Client: The target is a STAS-like domain-containing protein from Pseudomonadota.

Target: MMTELSVVQFSRYPAGRTENDGPFNGAKYRKEVLVPALERAKKAGDRLRISLDGARTYGSSFLDEAFGGLVRNEGYSAGDLRSLIEVVIADPGYEIYRQLIYKFIDEAEGRTH

Starting minibinder: MRRLDYEEKRRLIDEAIVKVLARSDRFDLSIDYEEGRISLKMDSGDAREIIRLLRKLGIDYEVHRLKGRTLIDFRIEKQ

Backbone model:
Amino acid sequence: MMTELSVVQFSRYPAGRTENDGPFNGAKYRKEVLVPALERAKKAGDRLRISLDGARTYGSSFLDEAFGGLVRNEGYSAGDLRSLIEVVIADPGYEIYRQLIYKFIDEAEGRTH
Amino acid sequence: MRRLDYEEKRRLIDEAIVKVLARSDRFDLSIDYEEGRISLKMDSGDAREIIRLLRKLGIDYEVHRLKGRTLIDFRIEKQ
Repeated sequence: MMTELSVVQFSRYPAGRTENDGPFNGAKYRKEVLVPALERAKKAGDRLRISLDGARTYGSSFLDEAFGGLVRNEGYSAGDLRSLIEVVIADPGYEIYRQLIYKFIDEAEGRTH
Repeated sequence: MRRLDYEEKRRLIDEAIVKVLARSDRFDLSIDYEEGRISLKMDSGDAREIIRLLRKLGIDYEVHRLKGRTLIDFRIEKQ
């Protein structure tokens, strides 16, 4: 069994960090979607697969708050997240956001790639 | 002059963006995947490297400068 998410199901326009920036913000995604899914995947002994395809735009601040915030605010280590999360893309045009997600996770723990 | 395809132009642009991100967290990146439009907002000093690459690749772009920040808006044509 595999736990899967698709960011586009949260929003076609994920942007901003908190509710002051809009309703589909990174803190909301982190708290309401990512953490519950990560805990389900951990309990099942699975990785969490997260598809980036389909969103019309991404805000880089959204990704930093959602994924970097897992380390800063939710107590995950970067190493644990790297073992639990698989960011997937089908369209290579999303590759930059995959790289950004891992960058934000690593930088939140004070590591630089 | 070599004409690079969409995939190679995109790869080179992505590499340049990642390099800027490694030294700055004041940026916004937005890619409109239906229209193929890419919008970058970053410190104006960082924007120069991106603009030079766009010129080298023959990509038309628009630039707007505001308060030490630069918005670059461009499209890469597939084909």

Consultant: All structures and outcomes here are computed predictions, untested by experiment.

Client: The first step is p.Tyr33Val. The binder's loop residue Tyr33 hydrogen-bonds to the backbones of target Arg56 and Gly93 and rests against Gly93, Tyr94 and Tyr97. Which is predicted to bind more tightly, variant or starting design?

Consultant: Neither; they look equivalent, so the start remains the current lead. Valine keeps only target Gly93 and Tyr94, and binder Glu34 loses its salt bridge to target Arg12. The contacts don't explain this tolerance.

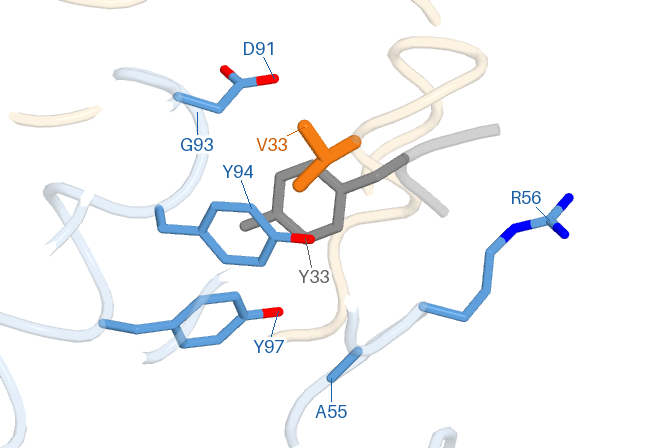
Close-up of p.Tyr33Val (old side chain gray, new orange), with target residues including Arg56, Gly93 and Tyr94 in blue. Here and below, any dashes link polar atoms that lie close in one sampled model; the text counts only contacts that most of the models share.

Client: Binder Leu29, in strand 1, lies against target Ile96 and Tyr97. Is predicted binding worse or better with p.Leu29Ala?

Consultant: Worse, with no reliable placement. Alanine is probably too small to cover this hydrophobic patch.

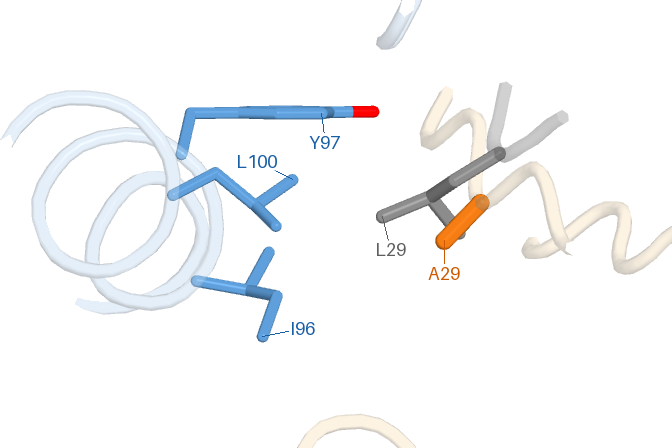
p.Leu29Ala beside target Ile96, Tyr97 and Leu100.

Client: Next along that strand, Ser30 grazes target Thr57, Tyr58 and Tyr97. Would you expect p.Ser30Thr to help engagement?

Consultant: Yes, it should help, and it joins the current lead. Threonine's own contacts stay light, but binder Ile31 gains a backbone hydrogen bond with target Tyr58. Beta-branching may steady the strand for pairing.

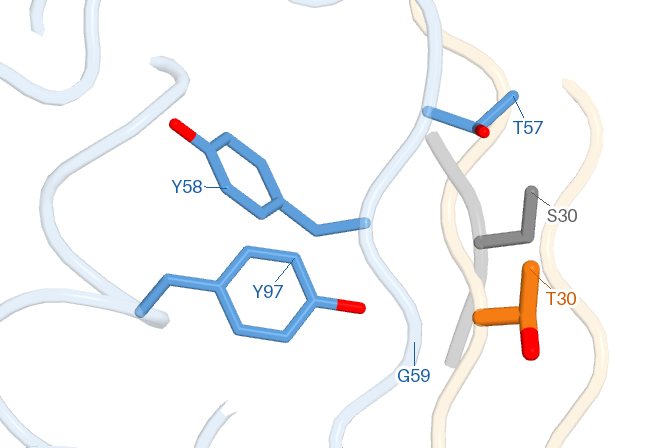
p.Ser30Thr beside target Tyr58, Gly59 and Tyr97.

Client: Binder Leu21, in helix 1, contacts target Leu100, and its backbone hydrogen-bonds to Lys103. Does p.Leu21Tyr improve predicted affinity over the current lead?

Consultant: No, it is far poorer. No dependable complex emerges, leaving the cause unclear.

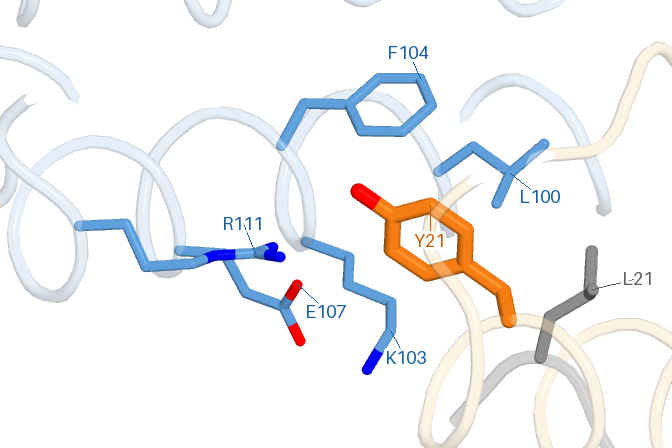
p.Leu21Tyr beside target Leu100, Lys103 and Phe104.

Client: Now p.Asp14Thr with p.Tyr33Ala. Binder Asp14, in helix 1, skims target Ile96; binder Tyr33 meets target Arg56, Gly93, Tyr94 and Tyr97. Which should bind more tightly, this variant or the current lead?

Consultant: The current lead; the variant cannot be placed confidently. Losing the ring may hurt, but neither substitution is isolated.

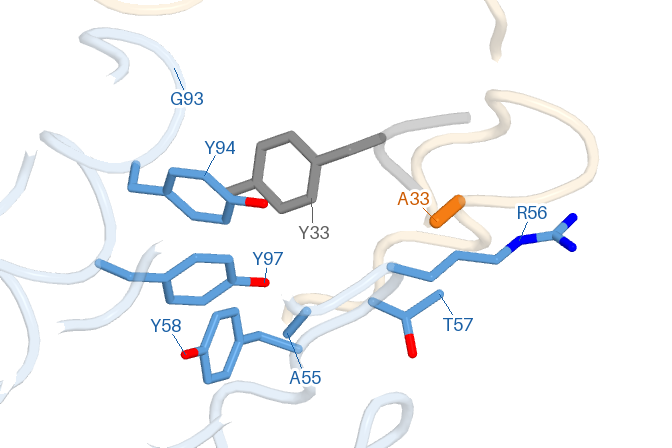
p.Tyr33Ala, overlaid on the earlier design's pose, beside target Arg56, Tyr94 and Tyr97.

Client: Is modelled binding worse or better with p.Asp14Phe, at that faint contact with target Ile96?

Consultant: Neither; it is about unchanged, and aspartate stays. Phenylalanine only brushes target Gly93, apparently burying little.

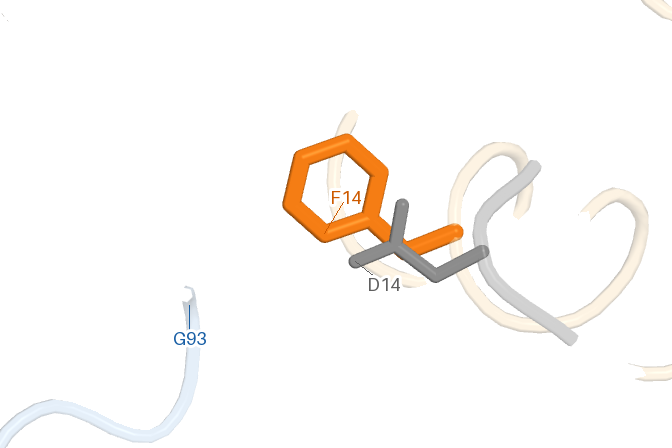
p.Asp14Phe beside target Gly93.

Client: Would you expect p.Tyr33Trp to help, enlarging the ring against target Tyr94 and Tyr97?

Consultant: No, it should hinder engagement. The placement becomes uncertain; the indole may be too bulky.

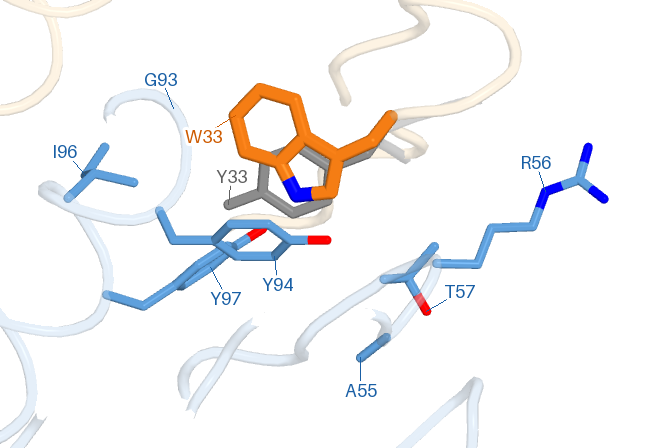
p.Tyr33Trp beside target Arg56, Tyr94 and Tyr97.

Client: Binder Ile31, in strand 1, pairs with target Tyr58 and leans on Tyr97. Does p.Ile31Leu give better predicted affinity?

Consultant: No, far poorer, with no trustworthy complex. Since the two are isomers, shape probably matters: leucine lacks the beta-branch that favors strands.

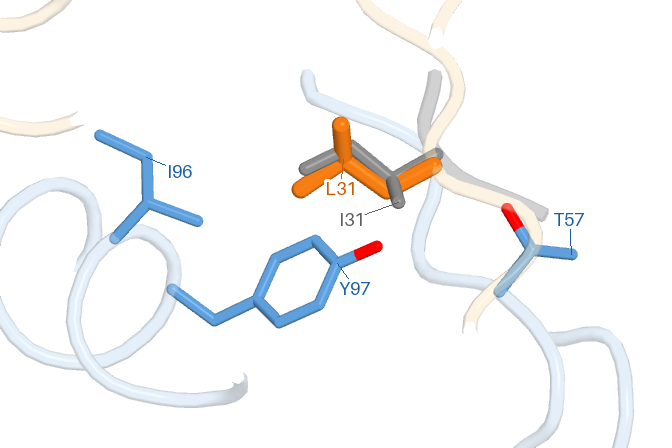
p.Ile31Leu beside target Thr57, Ile96 and Tyr97.

Client: Next come p.Leu21Arg and p.Asp32Lys. Binder Leu21 touches target Leu100, while Asp32, in binder strand 1, salt-bridges target Arg56. Which is predicted to bind more tightly, variant or current lead?

Consultant: The current lead, by far; the variant has no convincing placement. Positive charges near target Lys103 and Arg56 could be repelled, though the blame cannot be divided.

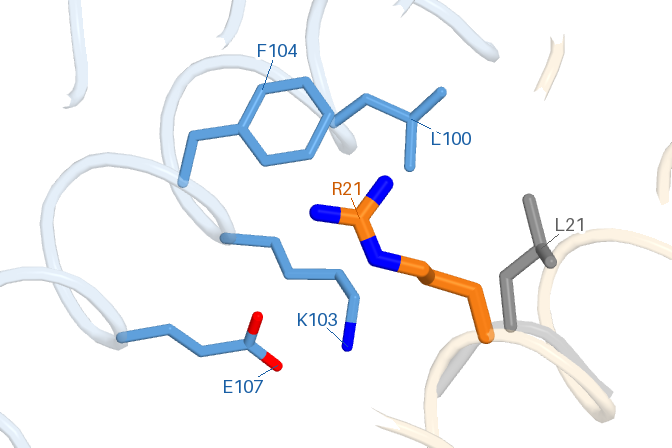
p.Leu21Arg, overlaid on the earlier design's pose, beside target Leu100 and Lys103.

Client: Binder Leu21 still sits on target Leu100, and the binder's loop residue Asp25 has no lasting contact. Is predicted binding worse or better with p.Leu21Tyr plus p.Asp25Arg?

Consultant: Far better; both enter the current lead. Binder Tyr21 spans target Leu100, Lys103 and Phe104. Binder Val18 gains target Lys103, while binder Phe27 leaves target Phe104. Tyrosine alone fared badly, so the change at 25 matters here, despite making no consistent contact. Removing an acid near target Glu107 is one possible reason.

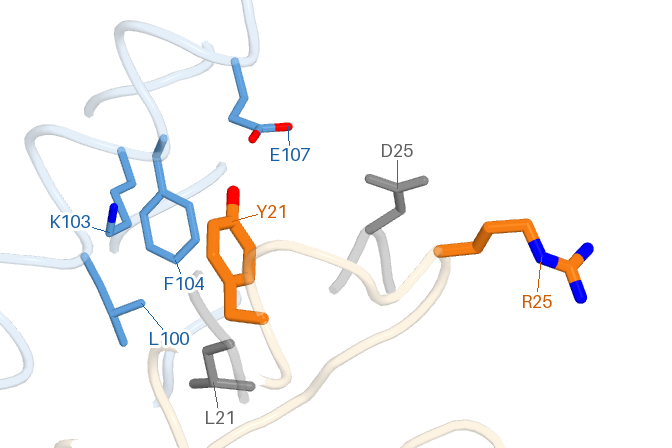
p.Leu21Tyr and p.Asp25Arg with target Leu100, Lys103, Phe104 and Glu107.

Client: Binder Ala22, in helix 1, has no regular target partner. Would you expect p.Ala22Glu to help?

Consultant: Yes, it should, and it is kept. Glutamate lies against target Lys103 and forms a salt bridge, the likely source of the gain. Binder Phe27 also picks up target Leu100.

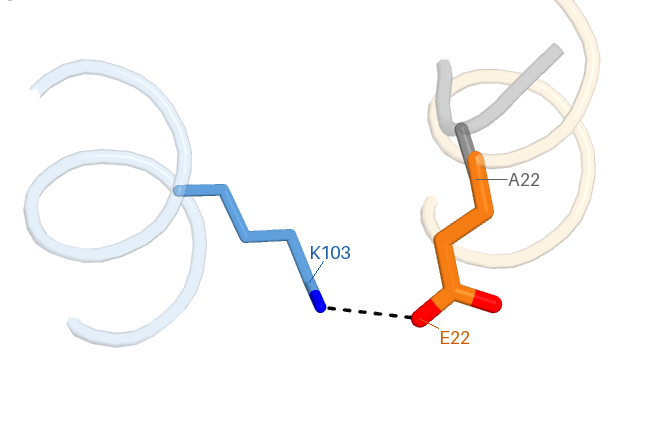
p.Ala22Glu beside target Lys103.

Client: Binder Met42, in strand 2, sits away from the target. Does p.Met42Ile give better computed affinity?

Consultant: Yes, better, and it is carried forward. Isoleucine also stays off the target, and binder Arg25 loses a contact with target Glu107, so the interface offers no explanation. The effect may lie within the binder's fold.

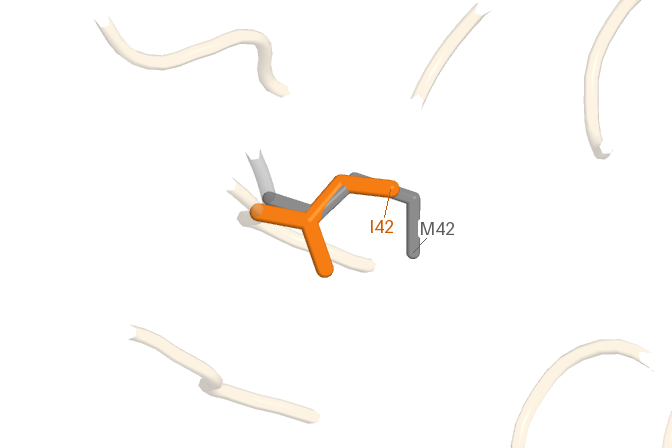
p.Met42Ile, with no target residue close enough to draw.

Client: p.Tyr33Phe removes the hydroxyl from the binder residue that hydrogen-bonds to target Gly93. Which should bind more tightly, variant or current lead?

Consultant: The current lead. Phenylalanine keeps the ring contacts but loses that bond, and binder Ile31 unpairs from target Tyr58. The hydroxyl may position the ring and adjoining strand here, although the starting design tolerated valine.

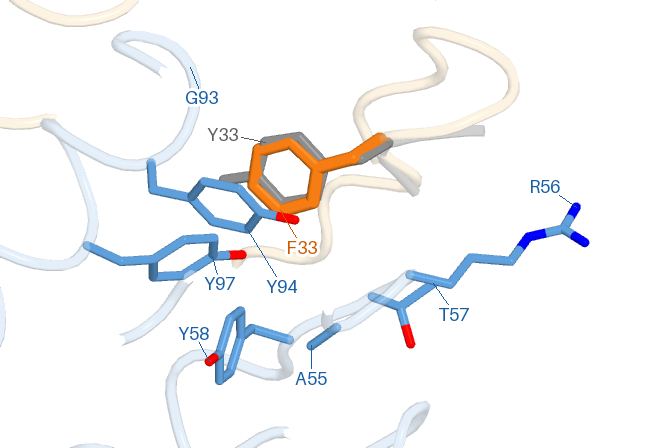
p.Tyr33Phe beside target Tyr58, Gly93 and Tyr97.

Client: Is predicted binding worse or better when p.Tyr33Phe comes with p.Lys56Arg? Binder Lys56, in helix 2, has no stable target contact.

Consultant: Worse than the current lead. The same two hydrogen bonds disappear, and the new arginine finds no partner, apparently offering no rescue.

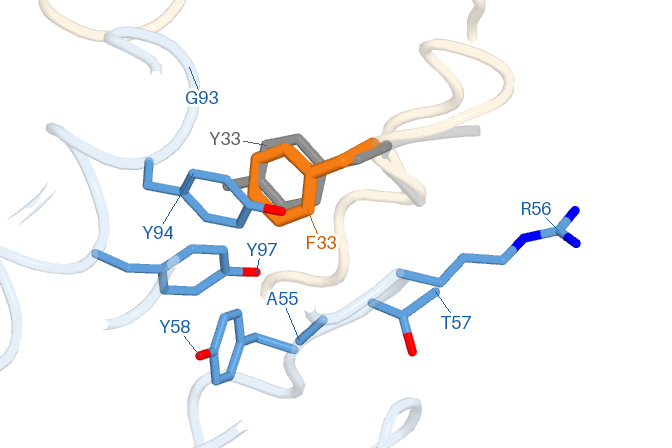
p.Tyr33Phe in the double variant, beside target Arg56, Tyr58 and Gly93.

Client: Would you expect p.Glu22Asp to help, shortening the acid paired with target Lys103?

Consultant: No, engagement seems unaffected, so glutamate stays. Aspartate loses the packing but keeps the salt bridge, suggesting charge matters more than length.

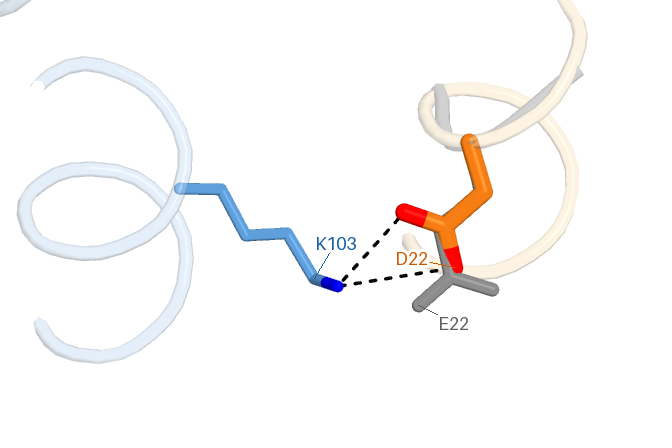
p.Glu22Asp beside target Lys103.

Client: The binder's loop residue Phe27 nestles against target Ser60 and Leu100. Does p.Phe27Lys improve predicted affinity?

Consultant: No, it is far poorer. Lysine holds neither contact, and binder Tyr21 loses target Lys103. New hydrogen bonds from binder Tyr21 and Asp28 to target Ser60 seemingly cannot replace the nonpolar packing.

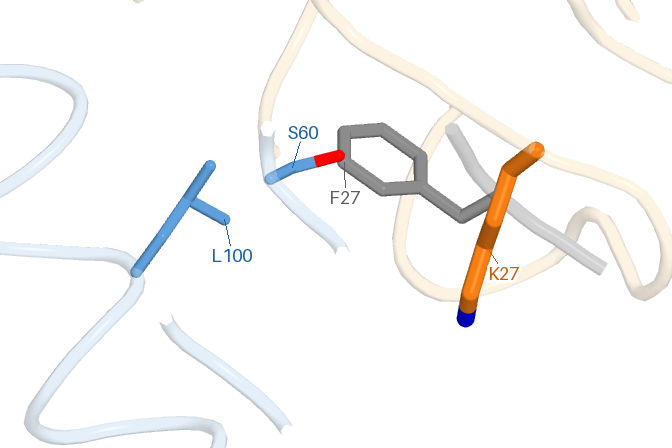
p.Phe27Lys beside target Ser60 and Leu100.

Client: And p.Phe27Tyr, at the same spot: which should bind more tightly, variant or current lead?

Consultant: The current lead, by a wide margin. Tyrosine keeps target Leu100 but loses Ser60, while binder Arg25 gains target Glu107. The hydroxyl may be hard to accommodate here.

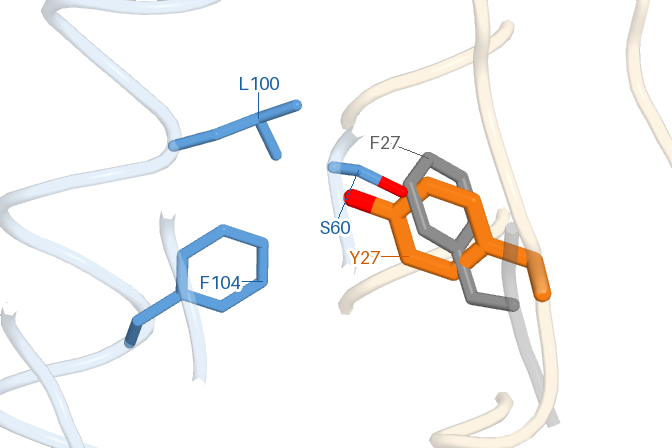
p.Phe27Tyr beside target Ser60, Leu100 and Phe104.

Client: Binder Thr30 grazes target Tyr58, Gly59 and Tyr97; binder Tyr33 contacts target Arg56, Gly93, Tyr94 and Tyr97. Is modelled binding worse or better with p.Thr30Met plus p.Tyr33Val?

Consultant: Far worse. Methionine lies along target Thr57 to Gly59, but valine packs against only Tyr94. Binder Leu29 and Ile31 lose their backbone hydrogen bonds to target Tyr97 and Tyr58, respectively. The strand probably loosens, through either substitution or both.

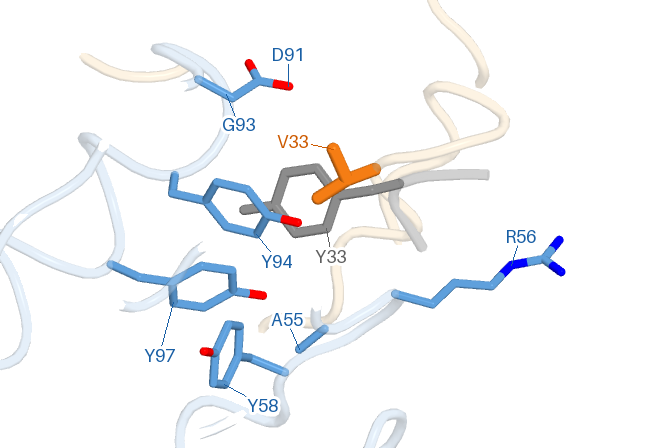
p.Tyr33Val in the double variant, beside target Arg56, Tyr94 and Tyr97.

Client: Binder Tyr21 covers target Leu100, Lys103 and Phe104. Would you expect p.Tyr21Leu to help?

Consultant: No, it should hinder engagement. Leucine touches target Leu100 and bonds through its backbone to Lys103. Binder Phe27 gains target Lys103 and Phe104, but binder Val18 loses its packing, and Glu22 its salt bridge, with that lysine. In this setting, tyrosine seems to organize its neighbors' contacts.

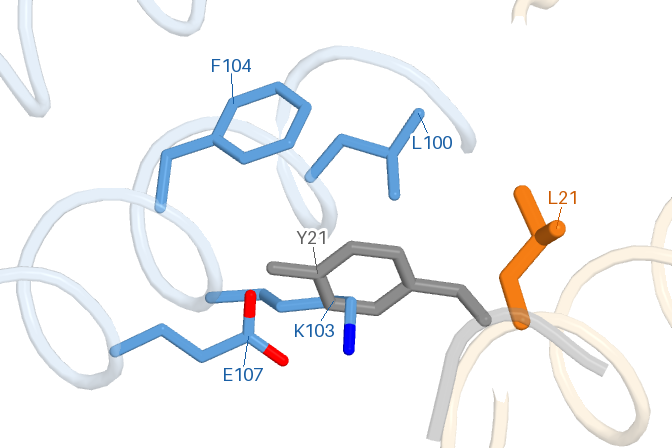
p.Tyr21Leu beside target Leu100, Lys103 and Phe104.

Client: Which design is best overall?

Consultant: The one carrying p.Leu21Tyr, p.Ala22Glu, p.Asp25Arg, p.Ser30Thr and p.Met42Ile, predicted to bind far better than the start, with a confidently modelled interface.

Final sequence: MRRLDYEEKRRLIDEAIVKVYERSRRFDLTIDYEEGRISLKIDSGDAREIIRLLRKLGIDYEVHRLKGRTLIDFRIEKQ

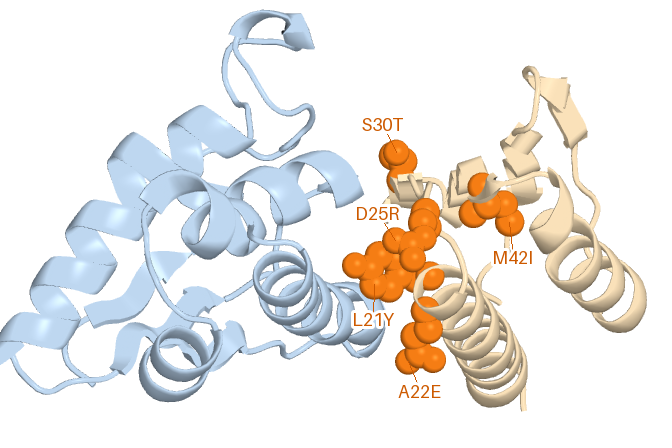
The final complex, target pale blue and binder pale orange, with side chains changed from the start as orange spheres.

Client: What does this target want from a binder?

Consultant: The predictions favor a strand that pairs with the target's backbone at Tyr58 and Ser60, with leucine at binder position 29 and beta-branched threonine and isoleucine at 30 and 31. Binder Tyr33 adds a ring and a hydrogen bond at target Gly93, while acids at binder 32, 34 and 35 surround target Arg56.

In helix 1, binder Ile17 and Val18 cover target Ile96, and an acid at binder 22 suits target Lys103. Binder Tyr21, when accompanied by Arg25, is favored over target Leu100 and Phe104. Binder position 27 prefers phenylalanine, and 42, outside the interface, prefers isoleucine to methionine.

On the binder, the predictions argue against shrinking Leu29, moving Ile31's branch, adding polarity at 27, swapping Tyr33 for phenylalanine or tryptophan, and placing positive charges at 21 and 32 together.